# Mutating a minibinder against a GNAT family N-acetyltransferase

The starting design was a 65-residue minibinder that laid its first and third helices against a helical surface of a GNAT family N-acetyltransferase from the Bacteroidota/Chlorobiota group. Nothing was measured at the bench: all structures and effects on binding were computed.

Target sequence: MTIRQATVADYDRIAQLFRNTILNVNIRHYSPEQVKVWSERVKDTPRWLRKITDQYFLLVEDGDELQGMGSITPDGYLDMMYVSHLHQGKGIARMLVEKLEAFARKREVSLIRVDVSLTARPFFERMGFRIVRPQKVEMDGLIFDNFVMEKQL

Starting binder: MPPLIEEILELYARFLEGGSAREIKAEIERRRASWLKDLDPEDRKRFNAIYDFVISRLKAAIAAE

This is the structural model for those sequences.
């Protein structure tokens, strides 16, 4: 099991992980219509190429299998955190968060911000993040409840 | 780097919205020399990765016609 920075050549595998995690994990807390709409957001290829190019974007791999991904902007916005439904409970998400926090500290960022799904909330609480407020996010006419969370470094 | 990346991604977005793969590929190829001008090695690597991705997708679309 290895961890590395993504490049745009990884887009197809990133997109597949994104879709599969939402459809198989986030379905626990979101409707079938919501997870379909959310999973299709990865089709905005230009936006995703920007994320891969502009963020500290990490992949967790075992051979050719992409098991997880996480990313953070240079100013401390934790944008992506997805772990394959086939590899849950292996500490992958913890390892990713720890690497992203180390990046933020190295850049002298004092606060990490994250928009956290209903599904991911308990994990982020265990990692020391606190809820700032609940929020509603609109995607393609559907409303998604999630949380704004923060961690002081 | 954002202005260069935004230009090529905007052209690619036009393809995704139904624009001509051939015309958009030609425009991207035409602008390549200008985009590469005065880029340091790291920015050149980032640009080339985006350029190769977009060109590969446009080539595949043309071949499927």
């Amino acid at each position: 099991m290895t961890i590395r920075q993504a490049t745009v050549a990884d887009y197809d595998r990133i997109a597949q992980l994104f879709r599969n995690t939402i459809l198989n994990v986030n379905i626990r807390h979101y409707s079938p219509e919501q997870v379909k709409v959310w999973s299709e957001r990865v089709k905005d290829t230009p936006r995703w190429l920007r994320k891969i190019t502009d963020q500290y974007f990490l992949l967790v791999e075992d051979g050719d299998e992409l098991q997880g991904m996480g990313s953070i902007t240079p100013d401390g916005y934790l944008d992506m955190m997805y772990v394959s439904h086939l590899h849950q409970g292996k500490g992958i998400a913890r390892m990713l968060v720890e690497k992203l926090e180390a990046f933020a500290r190295k850049r002298e960022v004092s606060l990490i911000r994250v928009d956290v799904s209903l599904t991911a909330r308990p994990f982020f609480e265990r990692m020391g993040f606190r809820i700032v407020r609940p929020q509603k996010v609109e995607m393609d006419g559907l409303i998604f409840d999630n949380f704004v969370m923060e961690k002081q470094l | 780097m954002p202005p260069l990346i935004e230009e090529i991604l905007e052209l690619y977005a036009r393809f995704l919205e139904g624009g001509s793969a051939r015309e958009i590929k030609a425009e991207i190829e035409r602008r390549r020399a200008s985009w590469l001008k005065d880029l340091d090695p790291e920015d050149r690597k980032r640009f080339n990765a985006i350029y190769d991705f977009v060109i590969s997708r446009l080539k595949a679309a043309i071949a499927a016609e």

On binder helix 1, E6 formed a salt bridge with target R50, and L9 nestled against target P46, L49 and R50. Binder Y12 covered target T45 and P46, while binder L16 also reached that proline. On binder helix 3, I50 met target V8, F53 lay against target Y11, T45 and L49, and R57 paired with target D12.

Each mutant was built on and compared with the reference, meaning the best design so far.

## E6Y and L9F

Checked in silico, E6Y with L9F looked like a downgrade in binding. The tyrosine still touched target R50 and added a hydrogen bond to target D54, but the salt bridge was gone. The phenylalanine kept target L49 and R50 while losing P46. Either loss could have mattered, and the pair was dropped.

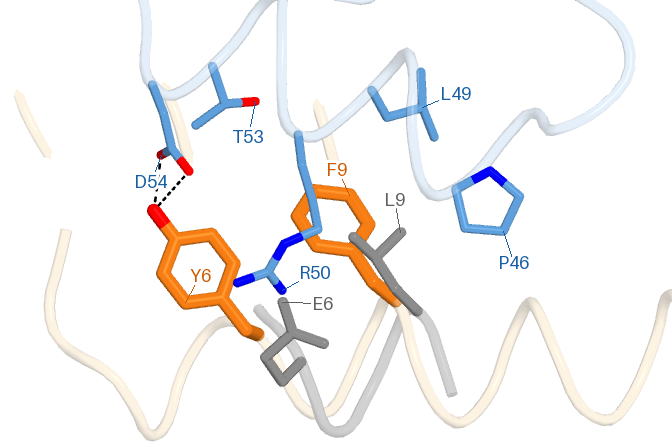
E6Y and L9F near target P46, L49, R50, T53 and D54, with old side chains gray, new ones orange and target residues blue. Each close-up shows one of several predicted models, with close polar atoms joined by dashes; the discussion ignores those that don't recur across predictions.

## E6L, Y12L and R46H

Relative to the reference, E6L, Y12L and R46H made the predicted interaction far weaker. The mutant could not be placed reliably, so only the old contacts offered clues. Leucine could neither balance the charge of target R50, as binder E6 had, nor spread a ring over target T45 and P46, as binder Y12 had. Binder R46, on helix 3, had only grazed target T53. None of the mutations was kept.

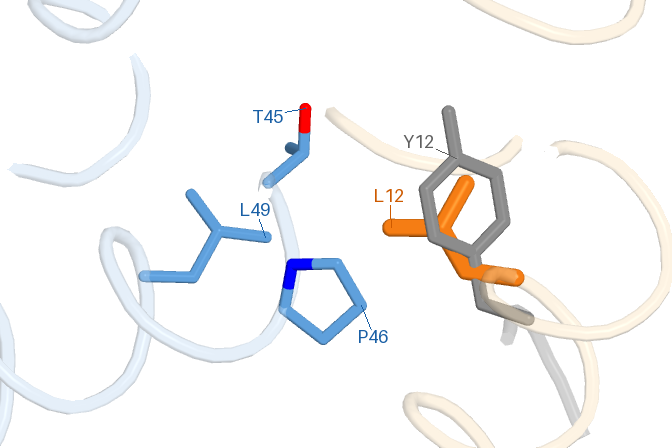
Y12L beside target T45, P46 and L49.

## E10D

Introduced into the reference, E10D produced no net change in predicted binding. The glutamate, on helix 1, had made no lasting contact, whereas the shorter aspartate formed a salt bridge with target R50. Binder F53 also picked up target V8. Since binder E6 already paired with that arginine, another acid perhaps had little to add. The reference kept E10.

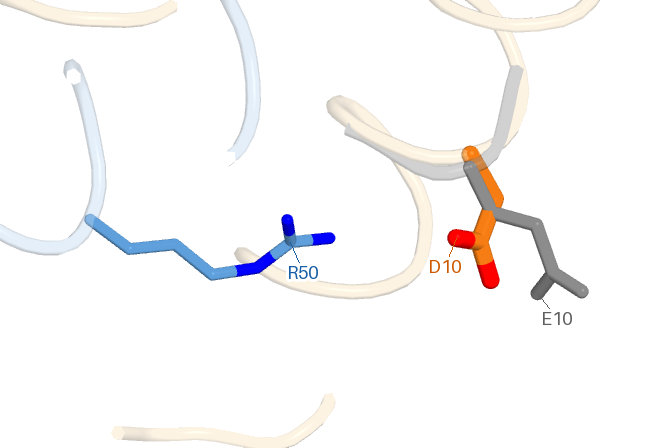
E10D beside target R50.

## K45R

The K45R mutant was predicted to bind about as well as the reference. This helix 3 position stayed positively charged, and neither side chain engaged the target consistently, which probably explained the result. The lysine stayed.

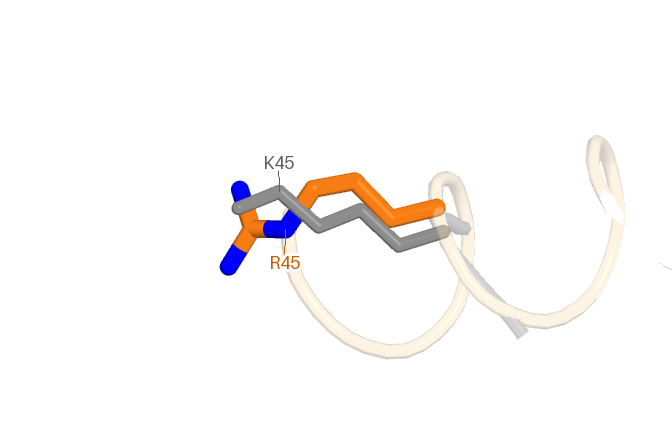
K45R, with no target residue near enough to draw.

## E6N, A13L and R57I

In silico, the combination of E6N, A13L and R57I looked like a severe downgrade, and no dependable binding arrangement emerged. Neutral side chains replaced the binder's salt-bridge partners for target R50 and D12, while A13L added bulk on helix 1 where alanine had just brushed target P46. Lost charge pairing was a plausible cause, though crowding could not be excluded. The set was discarded.

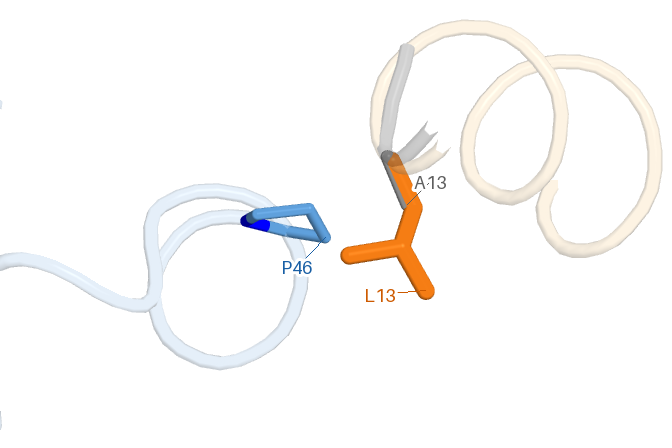
A13L near target P46, with the mutant overlaid on the earlier design's pose.

## R46K

Compared with the reference, R46K made the modelled interaction stronger. On helix 3, arginine had only skimmed target T53, but lysine settled against it, and binder F53 gained contact with target V8. Lysine's slimmer tip may have fitted beside the threonine more easily than a broad guanidinium group. This mutant became the reference.

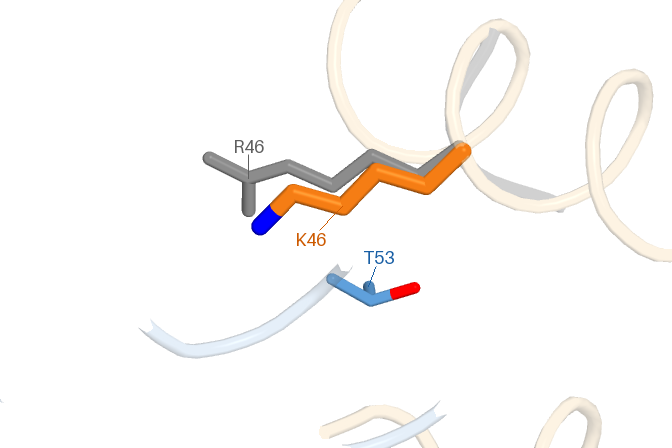
R46K beside target T53.

## L9Y, I50M and F53Y

Introduced together, L9Y, I50M and F53Y produced a large loss in predicted binding and left the binder's placement uncertain. In the reference, all three binder residues touched target L49, with L9 also reaching target P46 and R50, and F53 reaching target V8, Y11 and T45. Burying tyrosine hydroxyls in this largely nonpolar patch may have been costly, as may ordering a flexible methionine. The individual effects could not be separated, and the reference stood.

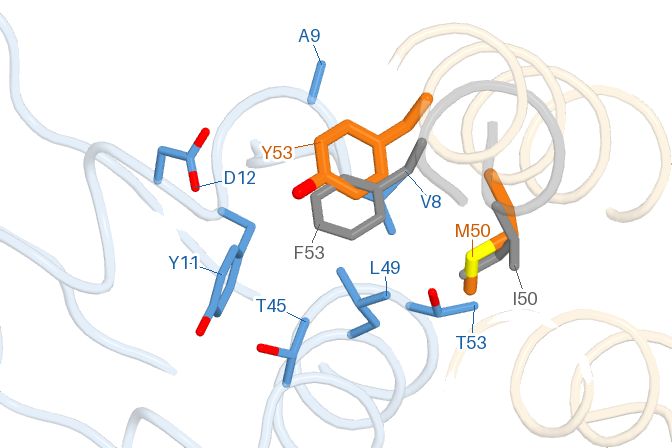
F53Y and I50M among target V8, A9, Y11, D12, T45, L49 and T53.

## A49G

The A49G mutant was essentially no different from the reference in computed binding. Alanine and glycine alike made only glancing contact with target V8, so this helix 3 methyl group apparently contributed little. Binder I50 gained contact with target T53 without evident benefit. The mutation was not carried forward.

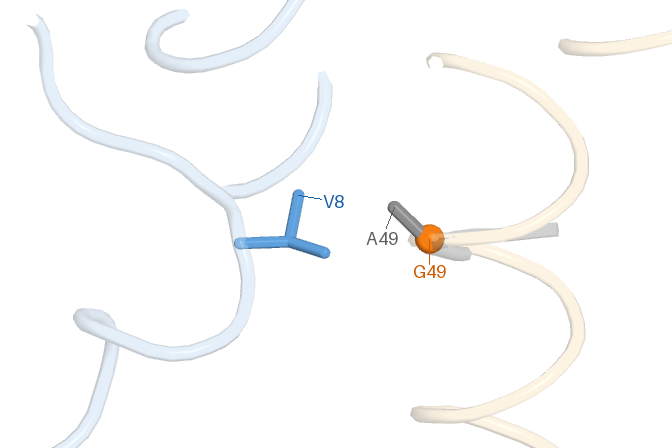
A49G beside target V8.

## E17S and D52R

Checked computationally, E17S with D52R looked like an upgrade in binding. Neither position 17 on helix 1 nor position 52 on helix 3 held a stable contact before or after, so the contacts did not explain the gain. Removing two acids and adding a base made the binder more positive, which might have altered longer-range electrostatics. Both mutations entered the reference.

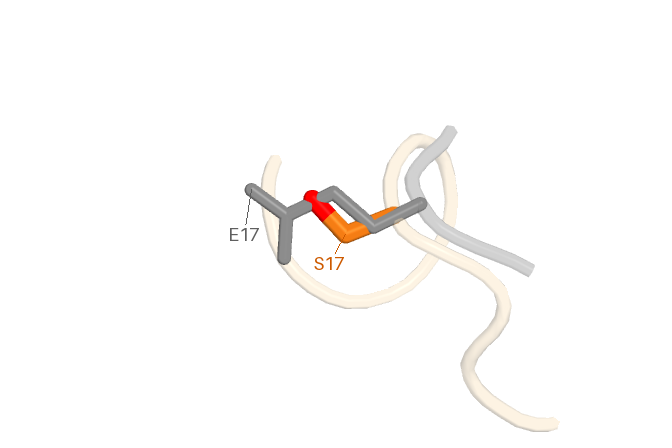
E17S, with no target residue within drawing range.

## P2S, K46R and R57K

Relative to the reference, P2S, K46R and R57K strengthened the predicted interaction. Binder position 2, in a loop, remained without a regular partner. The restored arginine at 46 lay against target T53 as lysine had, and binder K57 preserved the salt bridge to target D12. These unchanged contacts gave no explanation, and no single mutation could take the credit. All three were carried forward.

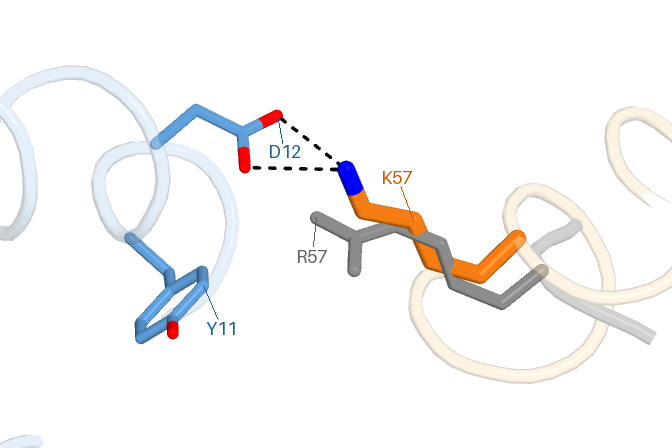
R57K beside target Y11 and D12.

## I50H

Placed in the new reference, I50H produced a steep loss in modelled binding. Isoleucine had only lightly touched target V8 and T53 in this design. Histidine pressed against target V8, L49 and T53 and hydrogen-bonded to the threonine, while binder R46 lost its hold there. A polar ring among nonpolar side chains may have cost more than the hydrogen bond repaid. The isoleucine was retained.

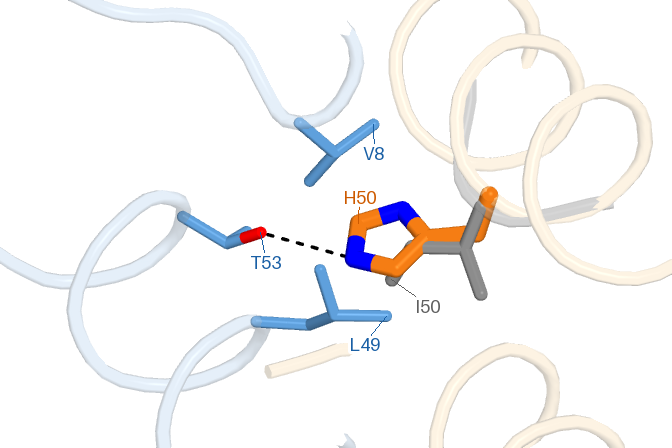
I50H among target V8, L49 and T53.

## L16F

The L16F mutant was predicted to be a much weaker binder than the reference. The ring kept target P46 and added T45, binder Y12 gained target P46 and L49, and binder A13 gained target P46. However, binder L9 lost that proline and binder R46 lost target T53. The larger side chain may have shifted helix 1, trading well-fitted contacts for poorer ones. The leucine stayed.

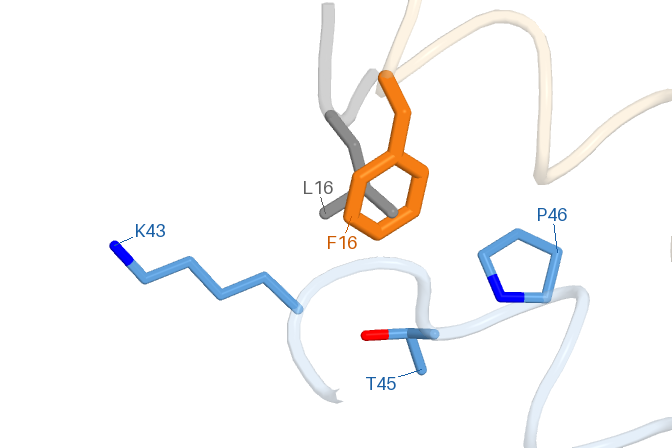
L16F near target K43, T45 and P46.

## I50M and F53L

Evaluated in silico, I50M with F53L looked like a major downgrade. Methionine lay against target V8 and L49. Leucine touched the same residues but gave up target Y11 and T45, which the phenyl ring had reached. Binder K57 gained target Y11, and binder R46 lost target T53. The ring's missing reach was a likely contributor, although neither mutation was tested alone. Both were dropped.

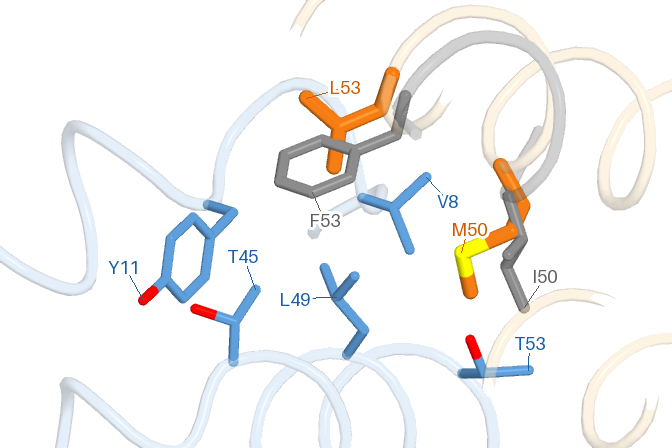
F53L and I50M among target V8, Y11, T45, L49 and T53.

## E6K and L9M

Against the reference, E6K with L9M made the computed interaction far weaker, and no trustworthy complex was obtained. Lysine put a positive charge where glutamate had paired with target R50, presumably turning attraction into repulsion. Methionine may also have fitted target P46, L49 and R50 less well than the branched leucine. Neither was adopted.

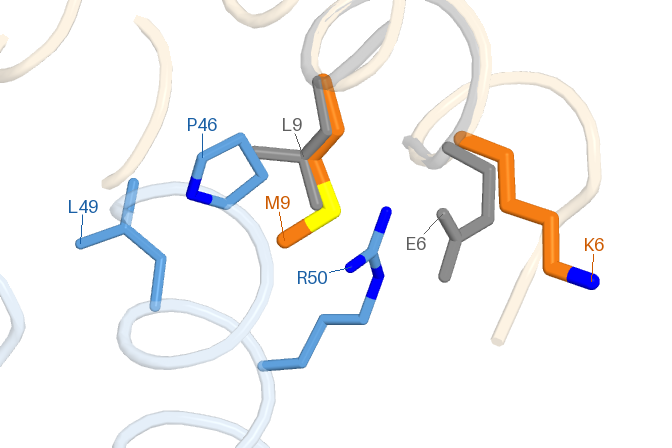
L9M and E6K near target P46, L49 and R50, with the mutant overlaid on the earlier design's pose.

## R46K with S2, S17, R52 and K57 present

Reintroduced into the reference, R46K produced a gain in predicted binding. This time both arginine and lysine rested against target T53, so merely having that contact could not explain the difference. Lysine had now been favored in two backgrounds, suggesting that the earlier triple mutant had improved despite K46R. The lysine joined the reference.

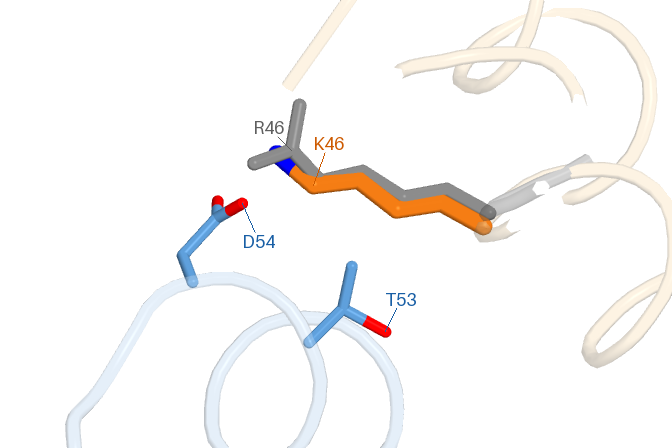
R46K beside target T53 and D54.

## Y12L

The Y12L mutant was expected to bind more weakly than the reference. On helix 1, tyrosine had leaned on target T45, and leucine touched both T45 and P46, so no lost partner accounted for the decline. The flat ring may have matched this surface better. The tyrosine was kept.

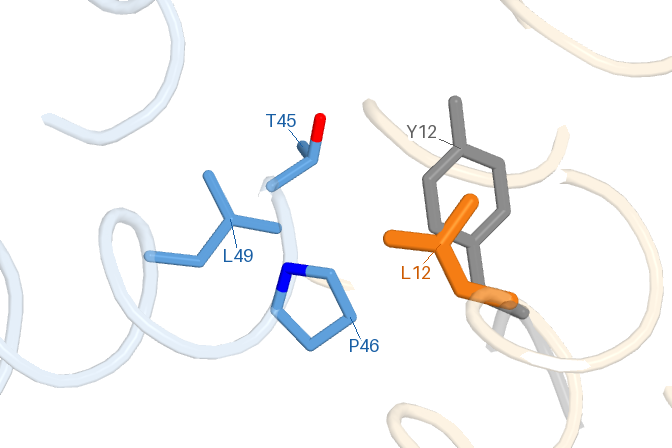
Y12L near target T45, P46 and L49.

## The resulting design

The best design was the reference established by the second R46K mutation. It differed from the start by P2S, E17S, R46K, D52R and R57K, and its predicted binding was far better.

Final binder: MSPLIEEILELYARFLSGGSAREIKAEIERRRASWLKDLDPEDRKKFNAIYRFVISKLKAAIAAE

Its interface was modelled with confidence and preserved most of the original contacts. In addition, binder M1 lay against target R50, T53 and D54, binder K46 met target T53, and binder F53 extended to target V8.

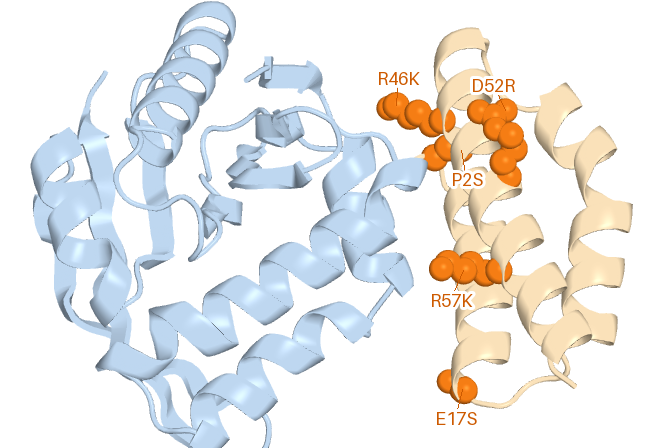
The whole final complex, with the target pale blue, the binder pale orange and side chains that differ from the start as orange spheres.

## What this target wanted from a binder

The predictions favored a nonpolar center of closely matched shape: binder L9 against target P46, L49 and R50, binder I50 near target V8, and binder F53 spanning target V8, Y11, T45 and L49. They also preferred tyrosine to leucine at binder position 12, by target T45, and leucine to phenylalanine at 16, by target P46.

Around that center, the favored designs had an acid at binder position 6 for target R50, a base at 57 for target D12, and lysine at 46 beside target T53. Away from direct contact, binder S17 and R52 were favored as a pair.

The predictions argued against histidine at binder position 50 and extra bulk at 16, even though both added contacts. They also disfavored every mutant that removed an original salt bridge or replaced binder L9 or F53, although that evidence came only from combined mutations.